The target is an acylphosphatase-like domain-containing protein from Alphaproteobacteria.

Target sequence: MQIDHVTFTFTGQIPRESFAEFAQHRASRLSITLTTVMQNDAVAKLQVIGQRDLVDAFEMALSLGPQDCIVHKVTRQADNPAKGEET

Starting minibinder sequence: SEEEIEALKEEVKELATNDEAFDRLMREFIRALGKNSSAWTEEELIAALRFLIKGLKEAIAKEAAENN

Folding the sequences together gives this model.
Amino acid sequence: MQIDHVTFTFTGQIPRESFAEFAQHRASRLSITLTTVMQNDAVAKLQVIGQRDLVDAFEMALSLGPQDCIVHKVTRQADNPAKGEET
Amino acid sequence: SEEEIEALKEEVKELATNDEAFDRLMREFIRALGKNSSAWTEEELIAALRFLIKGLKEAIAKEAAENN
Repeated sequence: MQIDHVTFTFTGQIPRESFAEFAQHRASRLSITLTTVMQNDAVAKLQVIGQRDLVDAFEMALSLGPQDCIVHKVTRQADNPAKGEET
Repeated sequence: SEEEIEALKEEVKELATNDEAFDRLMREFIRALGKNSSAWTEEELIAALRFLIKGLKEAIAKEAAENN
């Protein structure tokens, strides 16, 4: 069982309440721990902890977003200290 | 192509009315491919999107049949 700790940044036309509710709902379904770092109507920066496969499914779902959101860009950064040590 | 990928994404978005089906299909494809979605080639992304479209259409058809 592989647990990933990653930070996503979603950018677009993402009404804060709608996108936040969507993110919480999907995280709950996938047993992902979700922490909101920053969120407004244009940017959502979310930290997630969950199983690797489930985090991948979460990323795909949020990249599409709910019907009232348009997601233009998704970036993903692994929060692993060991990986961050390499140059 | 980028245009093909965007068209497929829009089709998936329209078909993704069942969160459980979407999540199940994503998990199946990721496990079959054996690597994170961040590592997929363009061809693998297209294959994933087409797999989703097929599976979501089947889920919708099954739901419609159950409601009749």

All structures and effects on binding described here are computed predictions, not measurements.

The variant with K9R and E20I is predicted to keep the affinity of the starting design, which remains the incumbent, the best design so far. In the binder's first helix, Arg9 rests against target Leu64 as the lysine did and adds a hydrogen bond to the backbone of target Ser63. In the second helix, Ile20 leans on target Arg29, which the glutamate only grazed. Meanwhile, binder Asp19 and Asp23 lose their respective salt bridges to target Arg26 and Arg29, and binder Ser37 loses its hydrogen bond to target Glu59. The gains and losses may cancel.

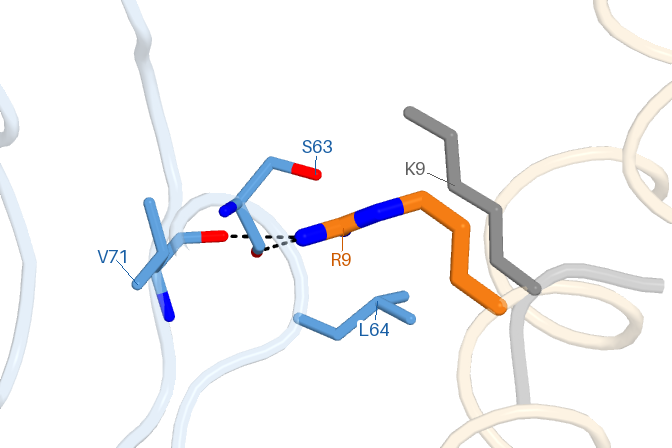
K9R, with the old side chain in gray, the new one in orange, and target Ser63, Leu64 and Val71 in blue. In every panel, a dashed line is a polar contact in that particular model; the text follows the consensus of the predictions, so the two can differ.

For E20W, the affinity prediction points down. Binder Glu20 makes only glancing contact with target Arg29, so there is little direct interaction to lose. The tryptophan cannot be placed reliably in the model. Its large ring may be hard to accommodate here, but the contacts do not explain the loss.

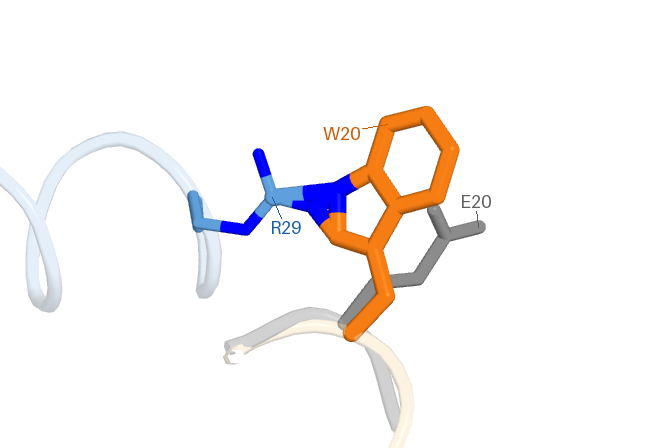
E20W beside target Arg29.

F22G is modelled as a large regression from the incumbent. Phe22, on the binder's second helix, lies against target Met60, Ala61 and Leu64, a nonpolar patch on a helix. The glycine variant has no dependable structure to inspect. Glycine removes the side chain and also makes the backbone more flexible, so the loss could reflect a weakened helix as much as missing packing.

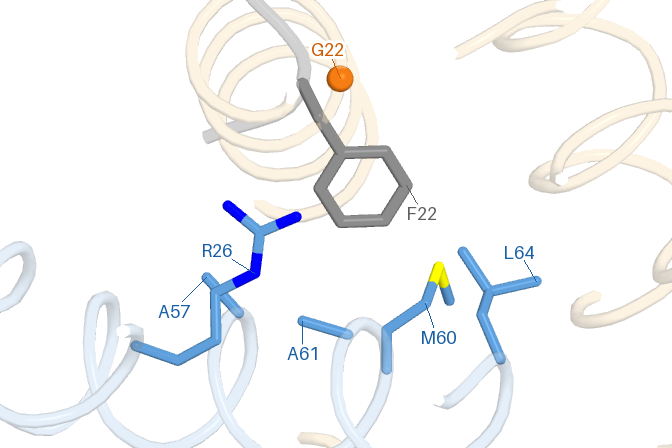
F22G with target Arg26, Ala57, Met60, Ala61 and Leu64.

Introduced into the incumbent, M26L produces a predicted loss in binding. Binder Met26 sits one turn beyond Phe22 and contacts target Ala57 and Met60, whereas the leucine's position is uncertain. Both residues are hydrophobic, which suggests that shape matters: a flexible, unbranched methionine may fit where a branched leucine does not.

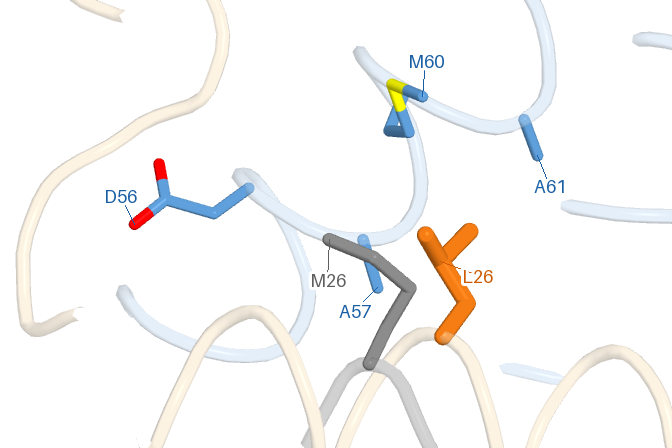
M26L with target Asp56, Ala57, Met60 and Ala61.

Once D19L is in the sequence, affinity is expected to be lower. Asp19, early in the binder's second helix, hydrogen-bonds to target His25, lies against target Arg26 and Arg29, and forms a salt bridge with that Arg26. The model does not settle on a placement for leucine. A bulky nonpolar group may be a poor neighbor for this polar, positively charged patch.

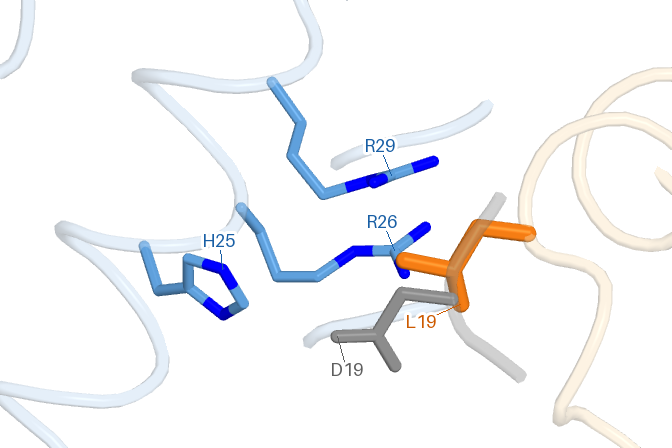
D19L with target His25, Arg26 and Arg29.

The variant combining I30H and N36D is predicted to lose a great deal of affinity. In the incumbent, Ile30 on the second helix contacts target Asp53 and Asp56, while Asn36 in the following loop contacts target Arg52 and Asp56. Neither replacement is positioned with confidence. Histidine may disturb the packing, and a new carboxylate may be repelled by target Asp56, but the two effects cannot be separated.

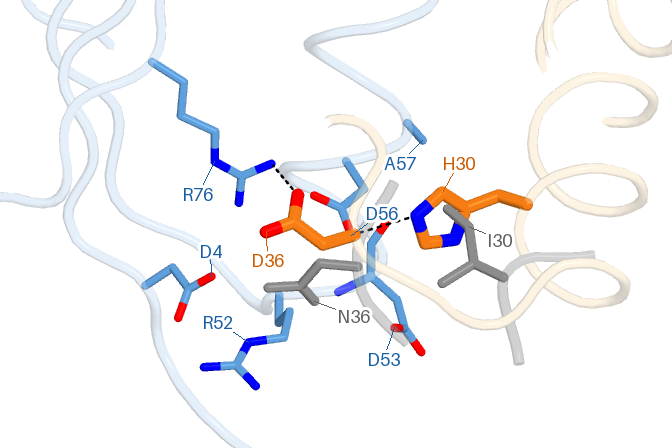
I30H and N36D with target Arg52, Asp53, Asp56, Ala57 and Arg76.

For L45M, predicted affinity stays flat. Leu45, on the binder's third helix, just brushes target Met60, and the longer methionine reaches far enough to pack against it. An added contact does not necessarily make a better design, and the starting sequence remains the incumbent.

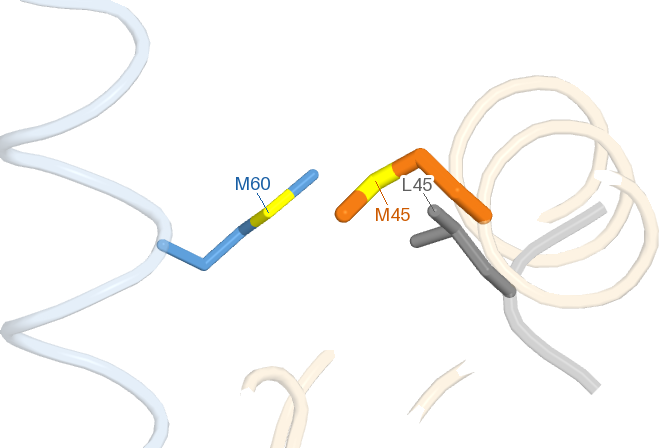
L45M beside target Met60.

S37P is computed to be an improvement on the incumbent. In the binder's loop, Ser37 hydrogen-bonds to target Glu59 and, through its backbone, to target Asp56. Proline gives up both bonds and packs against those residues instead. Binder Ser38 now hydrogen-bonds to target Glu59, and binder Leu45 closes onto target Met60. Because its ring restricts the backbone, proline may hold the loop in a shape that suits the target. S37P is carried forward.

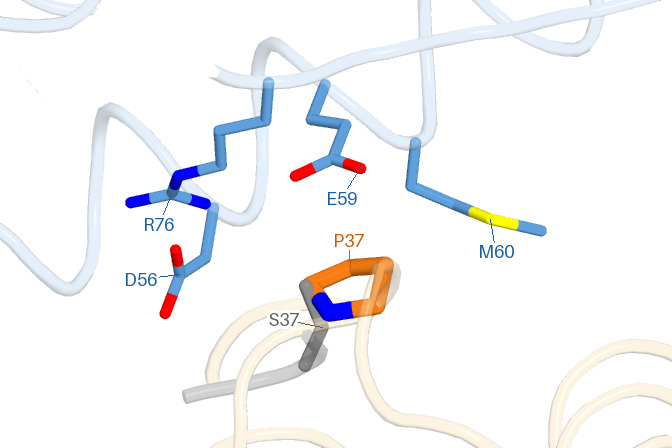
S37P with target Asp56, Glu59, Met60 and Arg76.

Added to this new incumbent, R27I produces a predicted gain in binding. Position 27 on the binder's second helix contacts target Leu54 both before and after the substitution, and binder Phe22 loses its contact with target Met60, so the contacts alone do not explain the gain. Plausibly, a compact hydrophobic side chain is a better partner for leucine than a long, charged one. The incumbent now carries S37P and R27I.

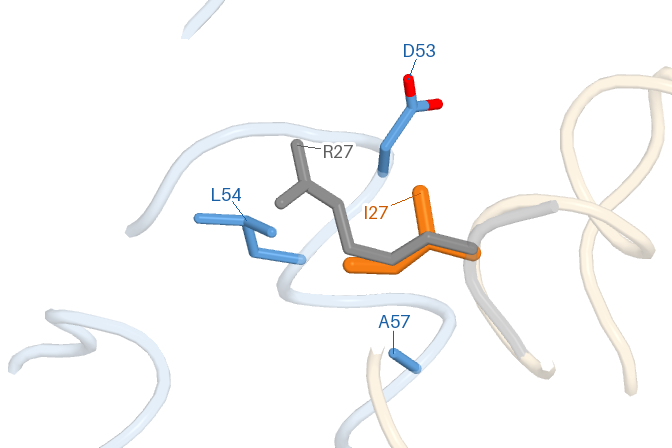
R27I with target Asp53, Leu54 and Ala57.

With D23Y in the sequence, affinity is expected to fall. Asp23, on the binder's second helix, forms salt bridges with target Arg26 and Arg29 and touches target Leu30. Tyrosine keeps that last contact and reaches target Ala57, but gives up the salt bridges. Binder Asp19 also loses its hydrogen bond to target His25 and its packing against target Arg26, and binder Ile27 comes away from target Leu54. The ring's extra packing apparently cannot repay the lost charge pairing and the disturbance to its neighbors.

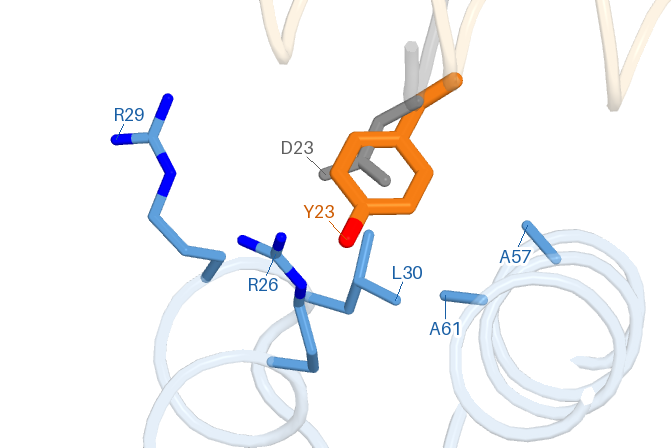
D23Y with target Arg26, Arg29, Leu30, Ala57 and Ala61.

The D19A variant is predicted to match the incumbent's affinity and is not kept. Alanine still touches target Arg26, but the salt bridge, the hydrogen bond to target His25 and the contact with target Arg29 are gone. These interactions therefore seem dispensable in this design. The earlier loss with D19L may have come from leucine's bulk, although that substitution was made in a different incumbent.

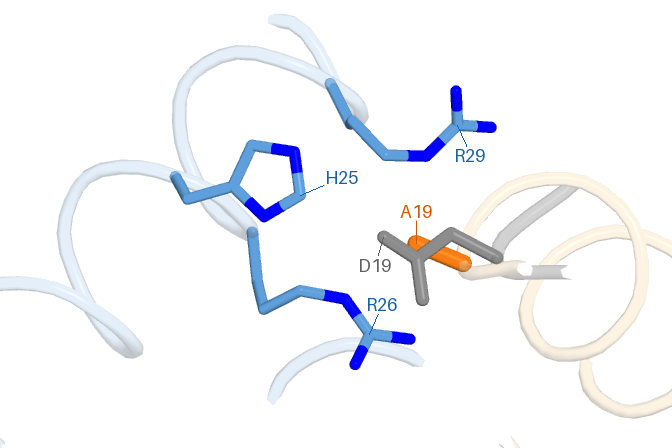
D19A with target His25, Arg26 and Arg29.

For K9M, the affinity prediction is level, and the binder keeps its lysine. Methionine lies against target Leu64 just as lysine does. This suggests that the contact uses the hydrocarbon stretch of the side chain and depends little on the charge at its tip.

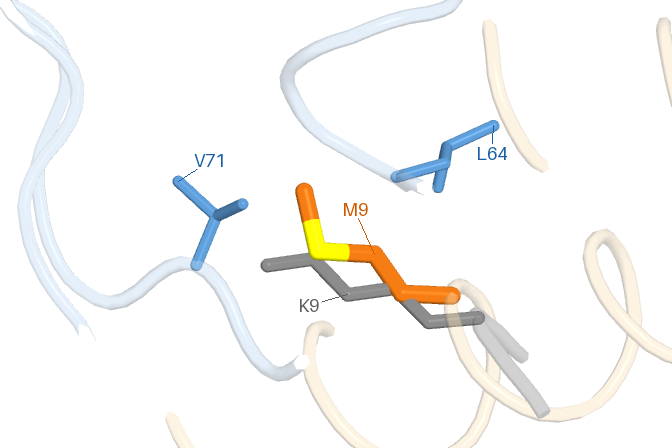
K9M with target Leu64 and Val71.

F22A is modelled as no real change from the incumbent, which stays in place. Alanine gives up the ring's contacts with target Ala61 and Leu64 and only skims target Arg26. Binder Met26 shifts from target Ala57 to Ala61, perhaps compensating in part, while binder Asp19 stops packing against target Arg26. Alanine favors helices and glycine does not, so the contrast with F22G suggests that a stable helix matters more than the ring. The substitutions adopted since then may also make the design more tolerant.

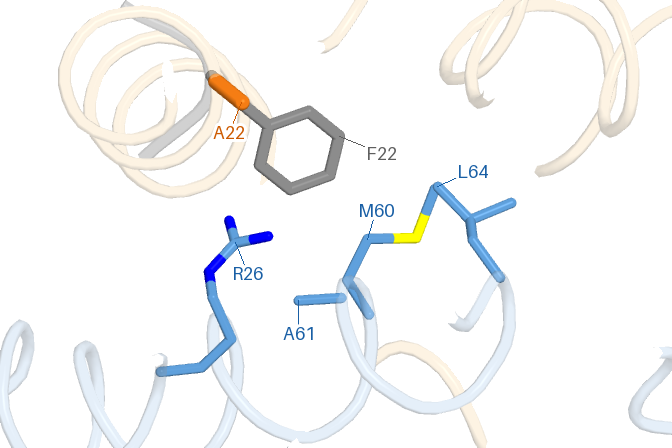
F22A with target Arg26, Met60, Ala61 and Leu64.

Introduced together, E20Q and N36L produce a large predicted loss in binding. Binder Glu20 hardly meets target Arg29, whereas Asn36 in the binder's loop lies against target Asp56 and Arg76. Neither new side chain has a trustworthy position. Leucine may be poorly suited to those charged neighbors, but neither substitution is tested alone, so the cause remains open.

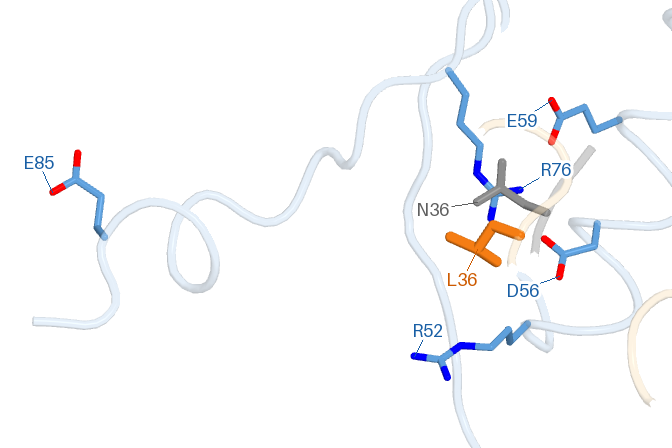
N36L with target Arg52, Asp56, Glu59 and Arg76.

Once N36H is in the sequence, affinity is expected to be unchanged. Histidine preserves the contacts with target Asp56 and Arg76, adds a hydrogen bond to that aspartate and reaches target Arg52. The loop can evidently accommodate another polar side chain here, but the extra contacts bring no clear benefit, and the incumbent keeps Asn36.

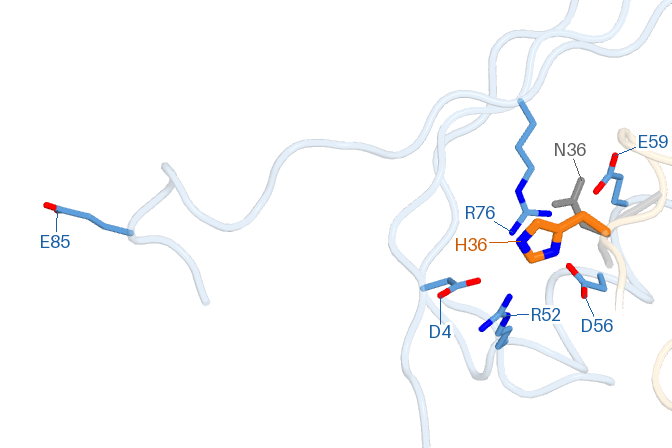
N36H with target Arg52, Asp56, Glu59 and Arg76.

The variant with K9R and I30H is predicted to lose affinity. Binder Arg9 stays against target Leu64 and adds a hydrogen bond to the backbone of target Val71. Where binder Ile30 rests on target Asp56 and Ala57, histidine contacts and hydrogen-bonds to target Asp53 and Asp56. Binder Phe22 and Leu49 also gain contact with target Met60. These additions do not explain a loss, although burying polar groups can cost more in shed water than their hydrogen bonds return. I30H has now appeared in two losing pairs, which casts suspicion on it without isolating it.

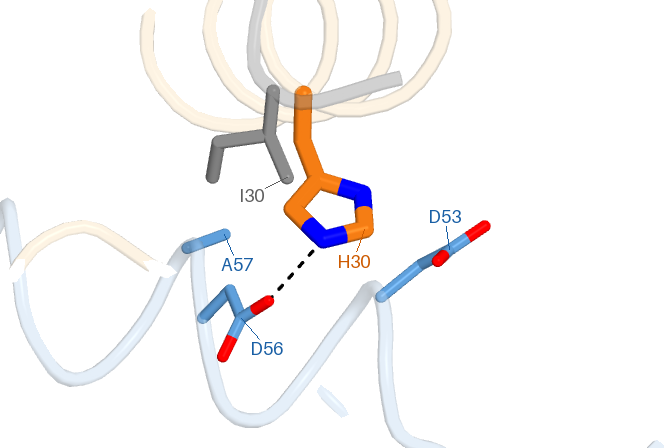
I30H with target Asp53, Asp56 and Ala57.

For A39E with W40Y, the affinity prediction points up. Both positions lie in the binder's loop. Residue 39 makes no lasting target contact as either alanine or glutamate, and Tyr40 lies on target Met60 as the tryptophan did. Binder Met26 gains contact with target Ala61 and binder Ile30 with target Met60, while binder Asp19 and Asp23 stop packing against target Arg26 and Leu30, respectively. The smaller ring may let the second helix settle differently, or the glutamate may influence the loop, and neither can be credited alone. Both substitutions join the incumbent.

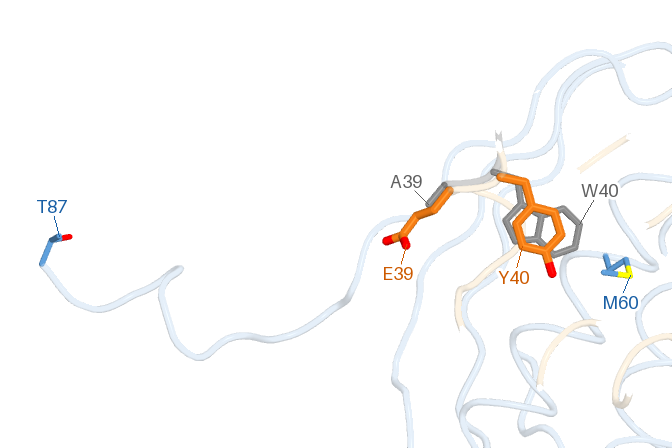
W40Y and A39E with target Met60 and Thr87.

The pairing of K9W and N36K is computed to be a large step back from the incumbent. Binder Trp9 contacts target Leu64 and Gly65 and hydrogen-bonds to the backbone of that leucine. In the binder's loop, Lys36 places a positive charge near target Arg76, where asparagine had packed, and Ser38 loses its contact with the same arginine. Charge repulsion is a plausible cause, although a cost from the bulky tryptophan cannot be excluded.

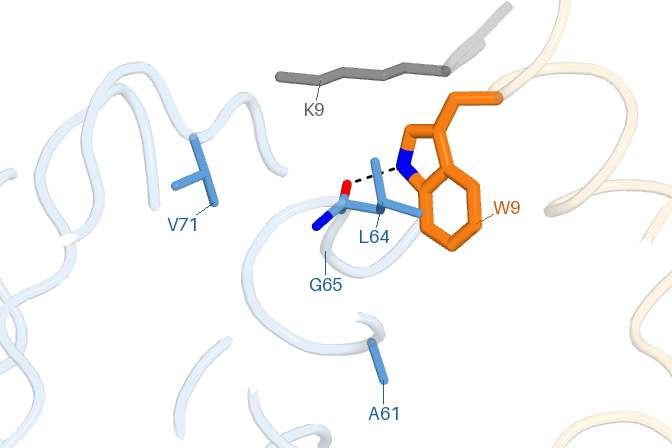
K9W with target Ala61, Leu64, Gly65 and Val71.

Introduced into the incumbent, K13L and D23Q produce a large predicted loss in binding. Lys13, on the binder's first helix, contacts target Leu64 and Gln67, and hydrogen-bonds both to Gln67, through its own backbone, and to the backbone of target Cys69. Leucine lies along target Gly65, Pro66 and Gln67 without those bonds. Binder Gln23 trades the salt bridges with target Arg26 and Arg29 for a hydrogen bond to the backbone of that Arg29 and contact with target Leu30. Binder Val12, Phe22 and Ser38 also lose contact with target Leu64, Ala61 and Arg76, respectively, though binder Lys9 gains a hydrogen bond to the backbone of target Ser63. Either substitution, or both, may remove a polar anchor that positions the binder.

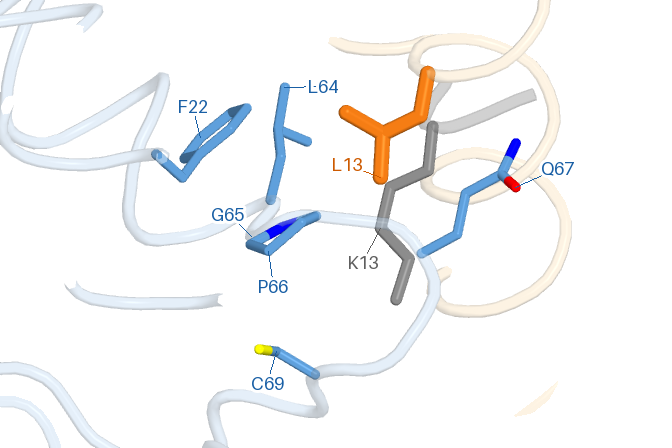
K13L with target Leu64, Gly65, Pro66, Gln67 and Cys69.

The best design overall carries S37P, R27I, A39E and W40Y. It is predicted to bind far better than the starting design, and its interface is modelled with confidence.

Final sequence: SEEEIEALKEEVKELATNDEAFDRLMIEFIRALGKNPSEYTEEELIAALRFLIKGLKEAIAKEAAENN

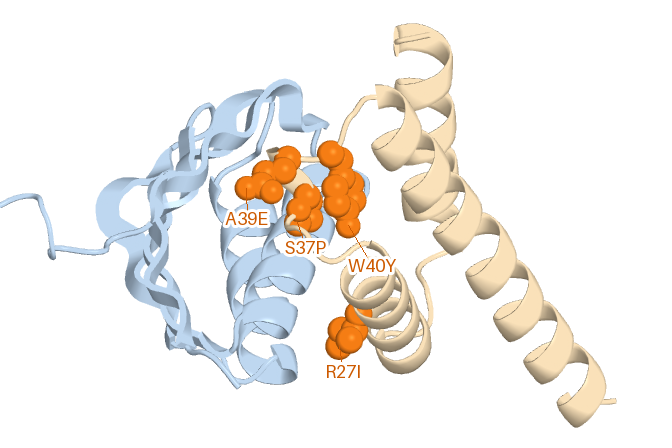
The whole final complex, with the target in pale blue, the binder in pale orange and the side chains that differ from the start as orange spheres.

The predictions favor a binder that covers the target's nonpolar strip of Leu54, Ala57, Met60, Ala61 and Leu64 with well-fitted hydrophobic side chains. On the binder's second helix, that means methionine over leucine at 26, isoleucine over arginine at 27, and probably isoleucine at 30. Position 22 accepts phenylalanine or alanine, but glycine is strongly disfavored. From the first helix, Val12 and a long side chain at 9, either lysine or methionine, cover target Leu64.

Around that strip, the predictions favor complementary polar groups. Binder Asp23 pairs with target Arg26 and Arg29, and both variants that replace it fare worse, whereas binder Asp19 can give way to alanine. Binder Lys13 bonds to the target's loop and binder Arg31 pairs with target Asp53, though neither contribution is isolated. In the binder's own loop, the preferred arrangement has a polar residue such as asparagine or histidine at 36, proline at 37, Ser38 bonded to target Glu59, and Glu39 together with Tyr40, whose ring lies on target Met60.

The predictions argue against leucine at binder position 19 and tryptophan at 20. With less certainty, because the evidence comes from paired substitutions, they also argue against tryptophan at 9, leucine at 13, histidine at 30, and a charged or nonpolar residue at 36. Throughout, a side chain's shape, charge and effect on the backbone appear to matter more than simply adding contacts.